Researcher: An aspartate stands out on one of the target's helices, a negative charge among alanines, a valine and a phenylalanine. The protein is a putative bacterial NAD(P)H nitroreductase, and the design is a helical minibinder of 63 residues.

The target's sequence is MQPPSIHQLIRTRRTIKPAQMDARPIDRDQIQTLLEDANWAPTHGLTEPWRFTVFLGDARKRLAQMLAQTYREITPPGEFKQNKFDSFAVNPTLAPLVIAIGMKRQPSKKISEIDEIAAVACAVQNIHLSATALGLGGFWSSNPAACSDAMRNFVGLGEEDRVLGLFYVGYPATDWPAGTRQPIADKVRWETE

The binder starts as MTFEELYEEYGDFYEFIASLYRGRSEVRSLDFYLDVFETAFLIRGGSPEDLPKAKELFKELAR

Modeller: That aspartate is the target's D86. The site also includes a neighbouring helix bearing K61 and a loop from P18 to A23. All structures and effects here come from computed predictions of the interface, not from measurements. Each candidate changes the binder and is compared with the incumbent, the best design so far.

Researcher: Take Y14F, in the binder's first helix. The tyrosine has no lasting contact with the target.

Modeller: It ranks higher and becomes the incumbent. F14 stays off the target too, and the binder's R44 loses contact with target F85. The contacts don't explain the gain, though dropping the hydroxyl may suit the binder's own core.

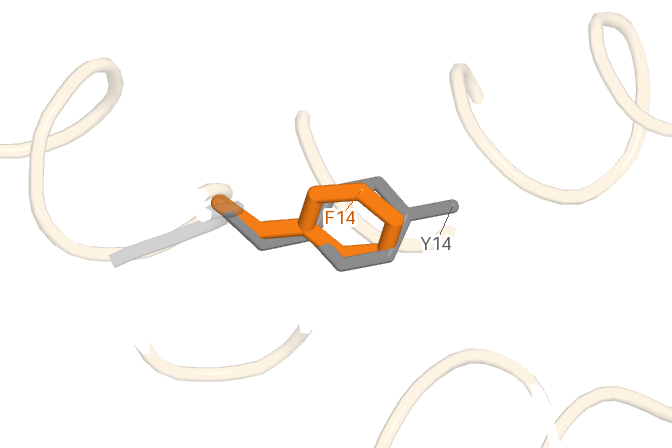
Y14F has no target residue near enough to draw; close-ups show old side chains in gray, new ones in orange and target residues in blue. Each close-up shows one of several predicted models, with close polar atoms joined by dashes; the description keeps to bonds found in a majority of the models.

Researcher: What about R28E/T39V? The loop arginine hydrogen-bonds to the target's backbone at P18, M21, D22 and L94, and lies against M21, D22 and A23. T39, in the second helix, touches target K61.

Modeller: This candidate is expected to be a far weaker binder, and it has no reliable placement on the target. Glutamate could be repelled by target D22 and the nearby backbone carbonyls, but the pair doesn't separate that from the valine's effect.

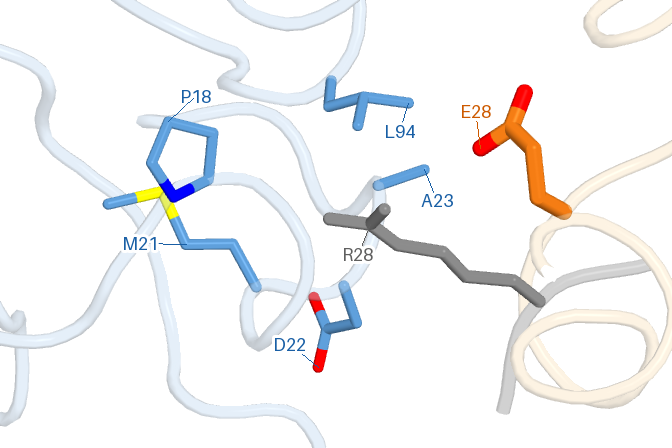
R28E is shown with target P18, M21, D22, A23 and L94.

Researcher: And V27T/D31E? The loop valine rests against target D22, while D31 makes no consistent contact.

Modeller: The ranking is essentially unchanged, so the incumbent stays. T27 only grazes target D22 and A173, E31 remains unengaged, and the binder's F32 reaches target A23. Neither new side chain appears to add much grip.

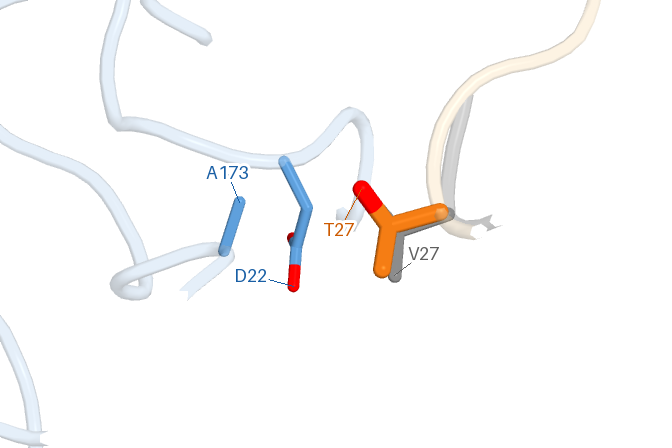
V27T is shown with target D22 and A173.

Researcher: R44Q alters the second helix, where the arginine touches target Q82 and forms a salt bridge with D86.

Modeller: It ranks lower. Glutamine hydrogen-bonds to both residues and meets target F85, while the binder's F16 leaves target S87. Neutral hydrogen bonds seem a poor substitute for pairing opposite charges.

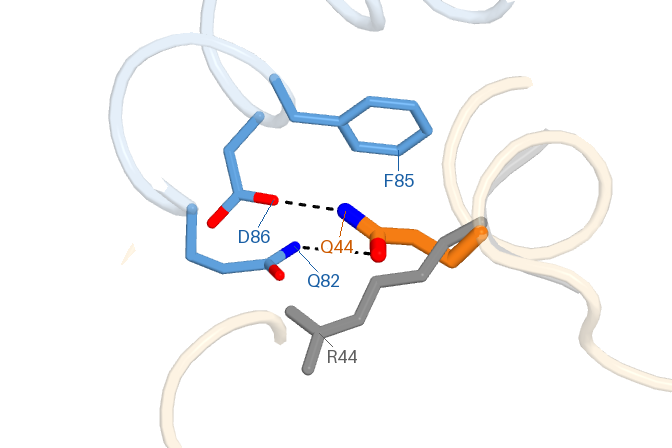
R44Q is shown with target Q82, F85 and D86.

Researcher: How does F13Y/R28S fare? F13, in the first helix, lies against target D86, and R28 holds the target's loop and L94.

Modeller: A weaker binder is expected. Y13 touches target D86 and V90, and S28 makes just a backbone hydrogen bond to target A23. Despite new contacts elsewhere, the binder's F16 loses target D86, S87 and V90. Tyrosine may displace that neighbour, or serine may be too small to cover the loop.

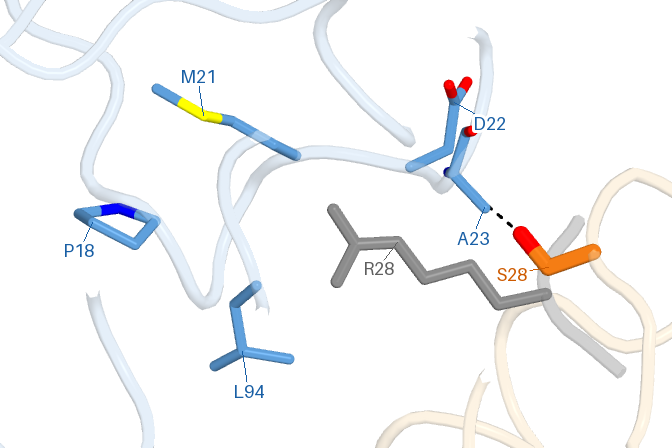
R28S is shown with target P18, M21, D22, A23 and L94.

Researcher: What if V27P replaces the valine beside target D22?

Modeller: It ranks level with the incumbent and isn't kept. Proline makes no lasting contact, and the binder's R24 and R28 give up hydrogen bonds to the target's backbone, while F32 gains target A23. The loop seems to tolerate some rearrangement.

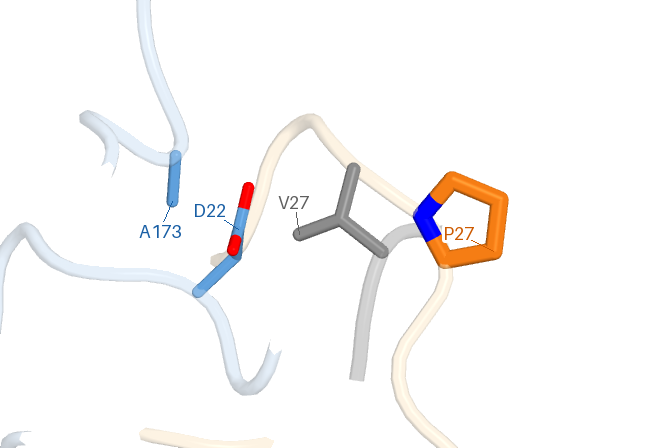
V27P is shown with target D22 and A173.

Researcher: R44M changes the arginine that meets target Q82 and D86. What follows?

Modeller: The candidate ranks lower. Methionine settles against target F85, but the salt bridge is gone, and the binder's F13 and F16 both leave D86. With polar and nonpolar replacements each falling short, the positive charge probably matters.

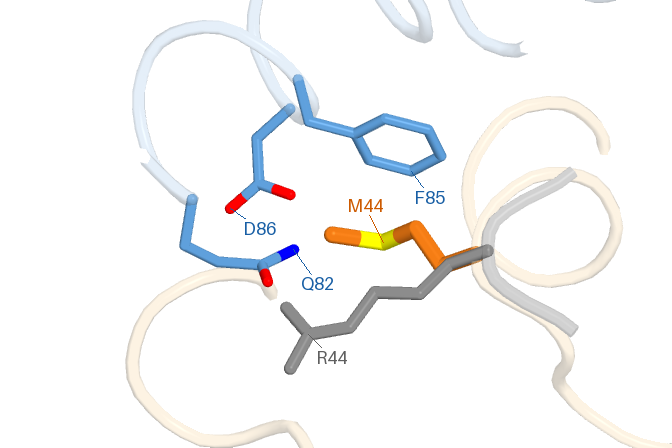
R44M is shown with target Q82, F85 and D86.

Researcher: Consider I43A/P48E. The isoleucine sits among target A64, Q65, F85 and A89. P48, in the third helix, is clear of the target.

Modeller: This one is expected to be a weaker binder. Of those partners, A43 keeps only Q65, adding a backbone hydrogen bond to target Q69. E48 stays unengaged. An underfilled hydrophobic pocket is the likely cost, though the changes come together.

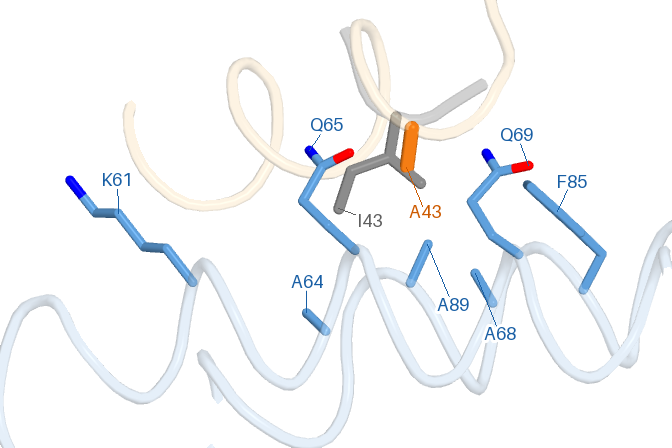
I43A is shown with target residues including A64, Q65, Q69, F85 and A89.

Researcher: And F13Y/I43F, changing the ring against target D86 and the isoleucine in that pocket?

Modeller: It ranks far lower, with no trustworthy model of the complex. Phenylalanine may be too bulky for the pocket. However, F13Y also appears in another lower-ranking pair, so the blame can't be assigned.

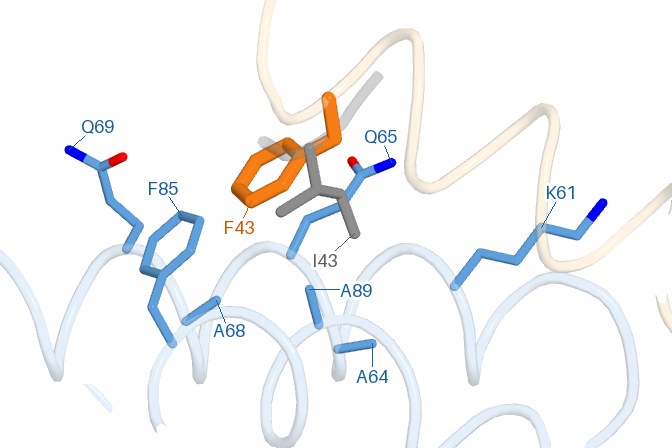
I43F is shown with target residues including A64, Q65, F85 and A89.

Researcher: I17M/S19E falls in the first helix. I17 touches target V90, and S19 has no regular partner.

Modeller: The pair is expected to make a stronger binder, and both changes enter the incumbent. M17 only brushes V90, and E19 stays off the target. Elsewhere, the binder's L20, V27 and R44 gain target L94, A173 and F85, respectively, while F16 loses target S87 and R28 its hydrogen bond to D22. The binder may seat itself better, but neither change can be credited alone.

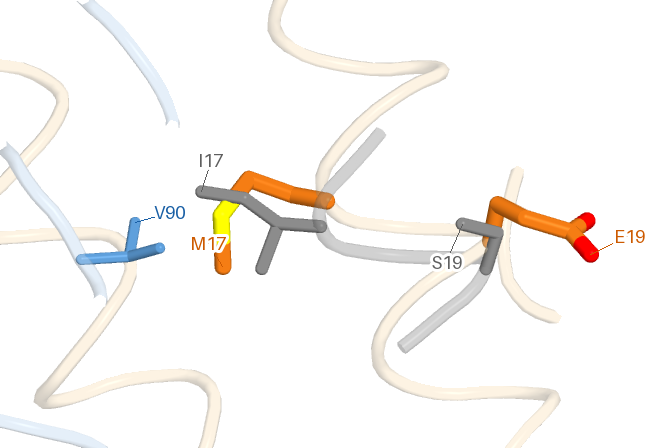
I17M/S19E is shown with target V90.

Researcher: What does R28I do? The arginine now hydrogen-bonds to the target's backbone at P18, M21 and L94, and touches M21, D22, A23 and L94.

Modeller: The ranking holds steady, as does the incumbent. Isoleucine lies against D22 and A23, while the binder's R24 takes over hydrogen bonding to P18 and M21. That substitution by a neighbour may be why the arginine is dispensable here.

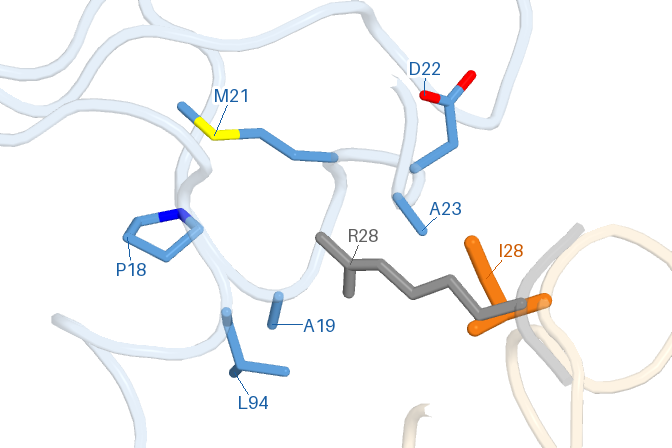
R28I is shown with target P18, A19, M21, D22, A23 and L94.

Researcher: V36T/T39V swaps residue types in the second helix. V36 touches target V90 and L94, and T39 touches K61.

Modeller: The swap ranks lower. T36 keeps V90 but loses L94. V39 still meets K61, but the binder's D35 loses its salt bridge to that lysine. Either a hydroxyl on a hydrophobic patch or a less polar setting for the lysine could be responsible.

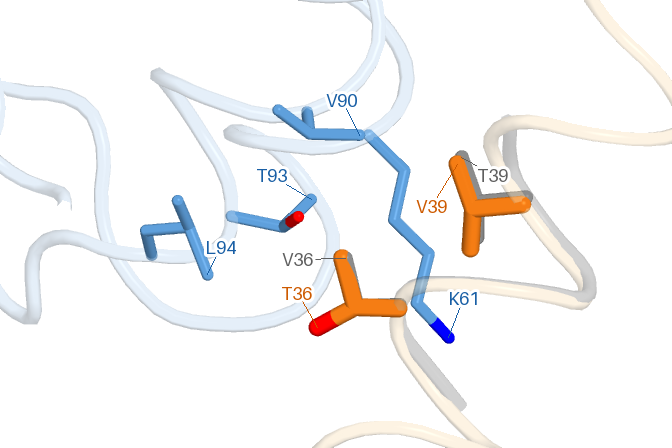
V36T/T39V is shown with target K61, V90, T93 and L94.

Researcher: What about V27T by itself? In this incumbent, the valine contacts target D22 and A173.

Modeller: It ranks higher and is carried forward. T27 hydrogen-bonds to the backbone of target A23, and the binder's S25 meets D22, although R24 loses target A19 and Q20. Threonine has valine's shape plus a hydroxyl, which plausibly suits exposed backbone. The earlier tie may reflect D31E or the different background.

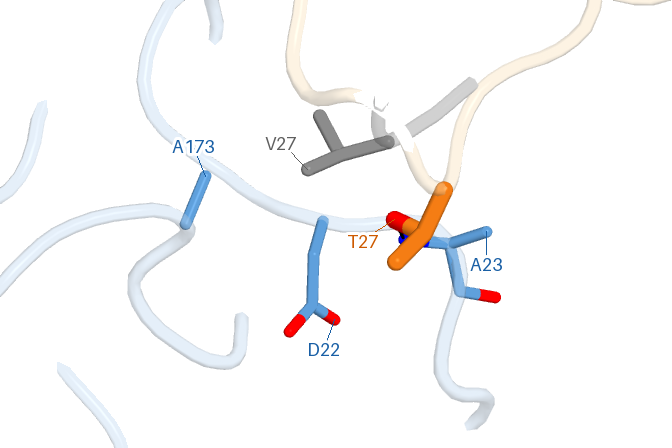
V27T is shown with target D22, A23 and A173.

Researcher: And P48E alone, at the proline clear of the target?

Modeller: It makes no real difference to the ranking and isn't adopted. Glutamate finds no partner either. This points to I43A as the cause of the earlier pair's decline, although the incumbent has since changed.

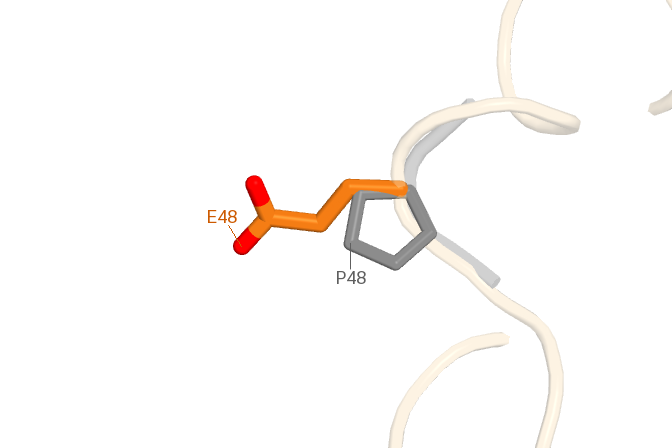
P48E is shown, with no target residue close enough to include.

Researcher: E9K/P52A changes the first and third helices, at residues with no stable target contact.

Modeller: The candidate ranks alongside the incumbent, which stays. Neither new residue engages the target, and the binder's F13 loses D86. Even a charge reversal seems to matter little away from the interface.

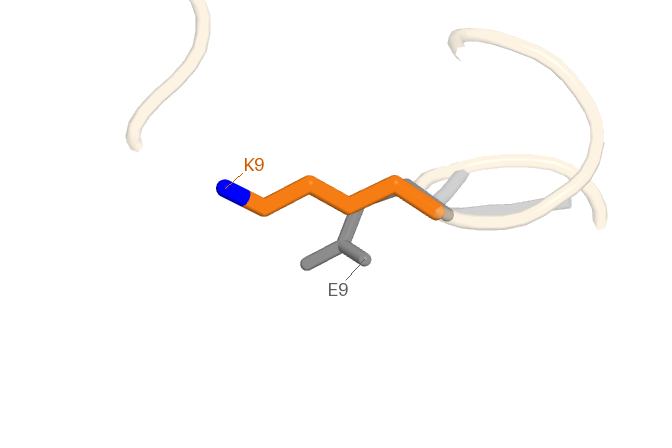
E9K is shown, with no target residue within drawing range.

Researcher: F16V replaces the first-helix ring lying across target D86 and V90. How does it do?

Modeller: It is expected to be a weaker binder. Valine holds neither partner, and the loop contacts shift, with the binder's R28 losing target P18 and M21. The position probably needs a large side chain to reach the target's helix.

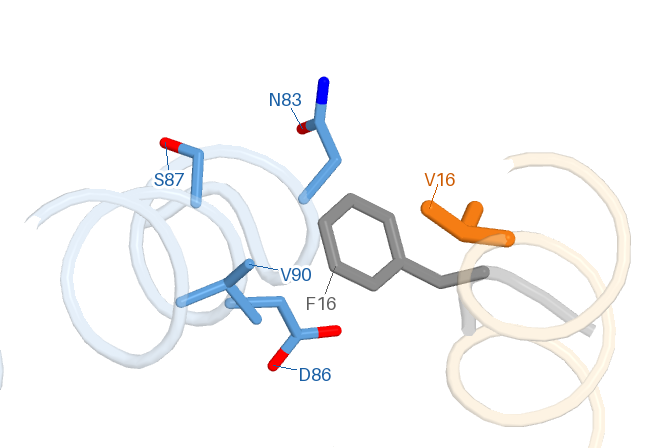
F16V is shown with target N83, D86, S87 and V90.

Researcher: What of A18L, nearby in that helix, where alanine has no regular target contact?

Modeller: It ranks about the same and is left out. Leucine also misses the target, so its extra bulk presumably adds nothing to the interface. The binder's F13 loses D86, again without evident cost.

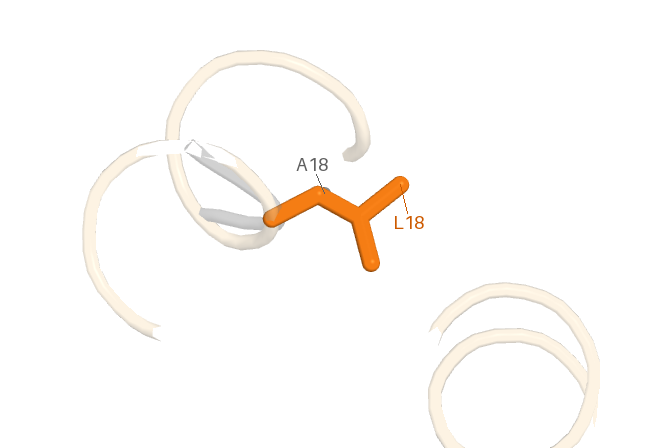
A18L is shown, with no target residue near enough to appear.

Researcher: And G11S/P48E? Neither the first-helix glycine nor the proline engages the target.

Modeller: The result is a tie, so the incumbent stands. Both replacements remain out of contact, which probably explains it, although the binder's L20 gains target V90.

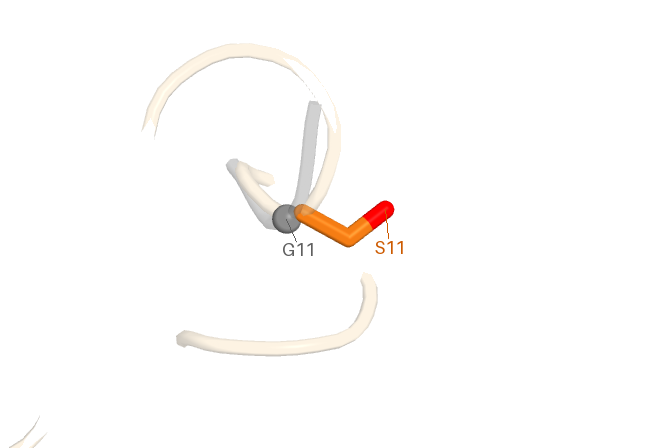
G11S is shown, with no target residue in range.

Researcher: Which design is best overall?

Modeller: The one carrying Y14F/I17M/S19E/V27T. It ranks far higher than the start, with a confidently predicted interface.

Its sequence is MTFEELYEEYGDFFEFMAELYRGRSETRSLDFYLDVFETAFLIRGGSPEDLPKAKELFKELAR

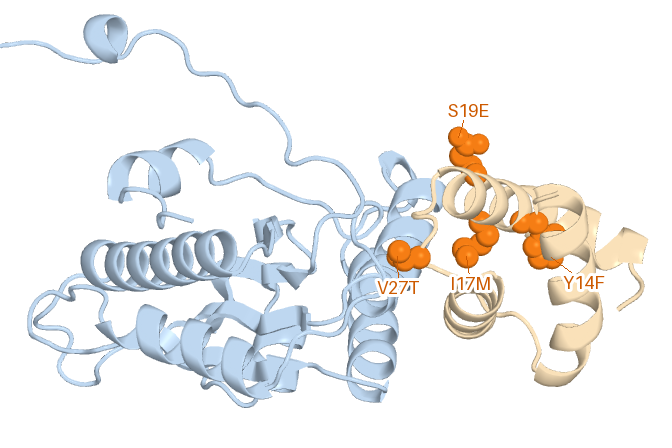
The final complex shows the target in pale blue, the binder in pale orange and the changed side chains as orange spheres.

Researcher: What does this target want from a binder?

Modeller: The predictions favor a positive charge at binder position 44, paired with target D86, and a large ring at 16, across D86 and V90. They favor a medium hydrophobic side chain at 43, among target A64, Q65, F85 and A89. Hydrophobic L20, F32 and V36 on the binder cover target L94, while D35 and T39 meet target K61. Against the target's loop, they favor hydrogen bonds to the backbone, from threonine at 27 and arginine at 28, though isoleucine is tolerated at 28, where R24 appears to compensate.

They disfavor neutralizing position 44 or shrinking 16. On evidence from paired changes only, they also caution against alanine or phenylalanine at 43, glutamate or serine at 28, tyrosine at 13, threonine at 36 and valine at 39.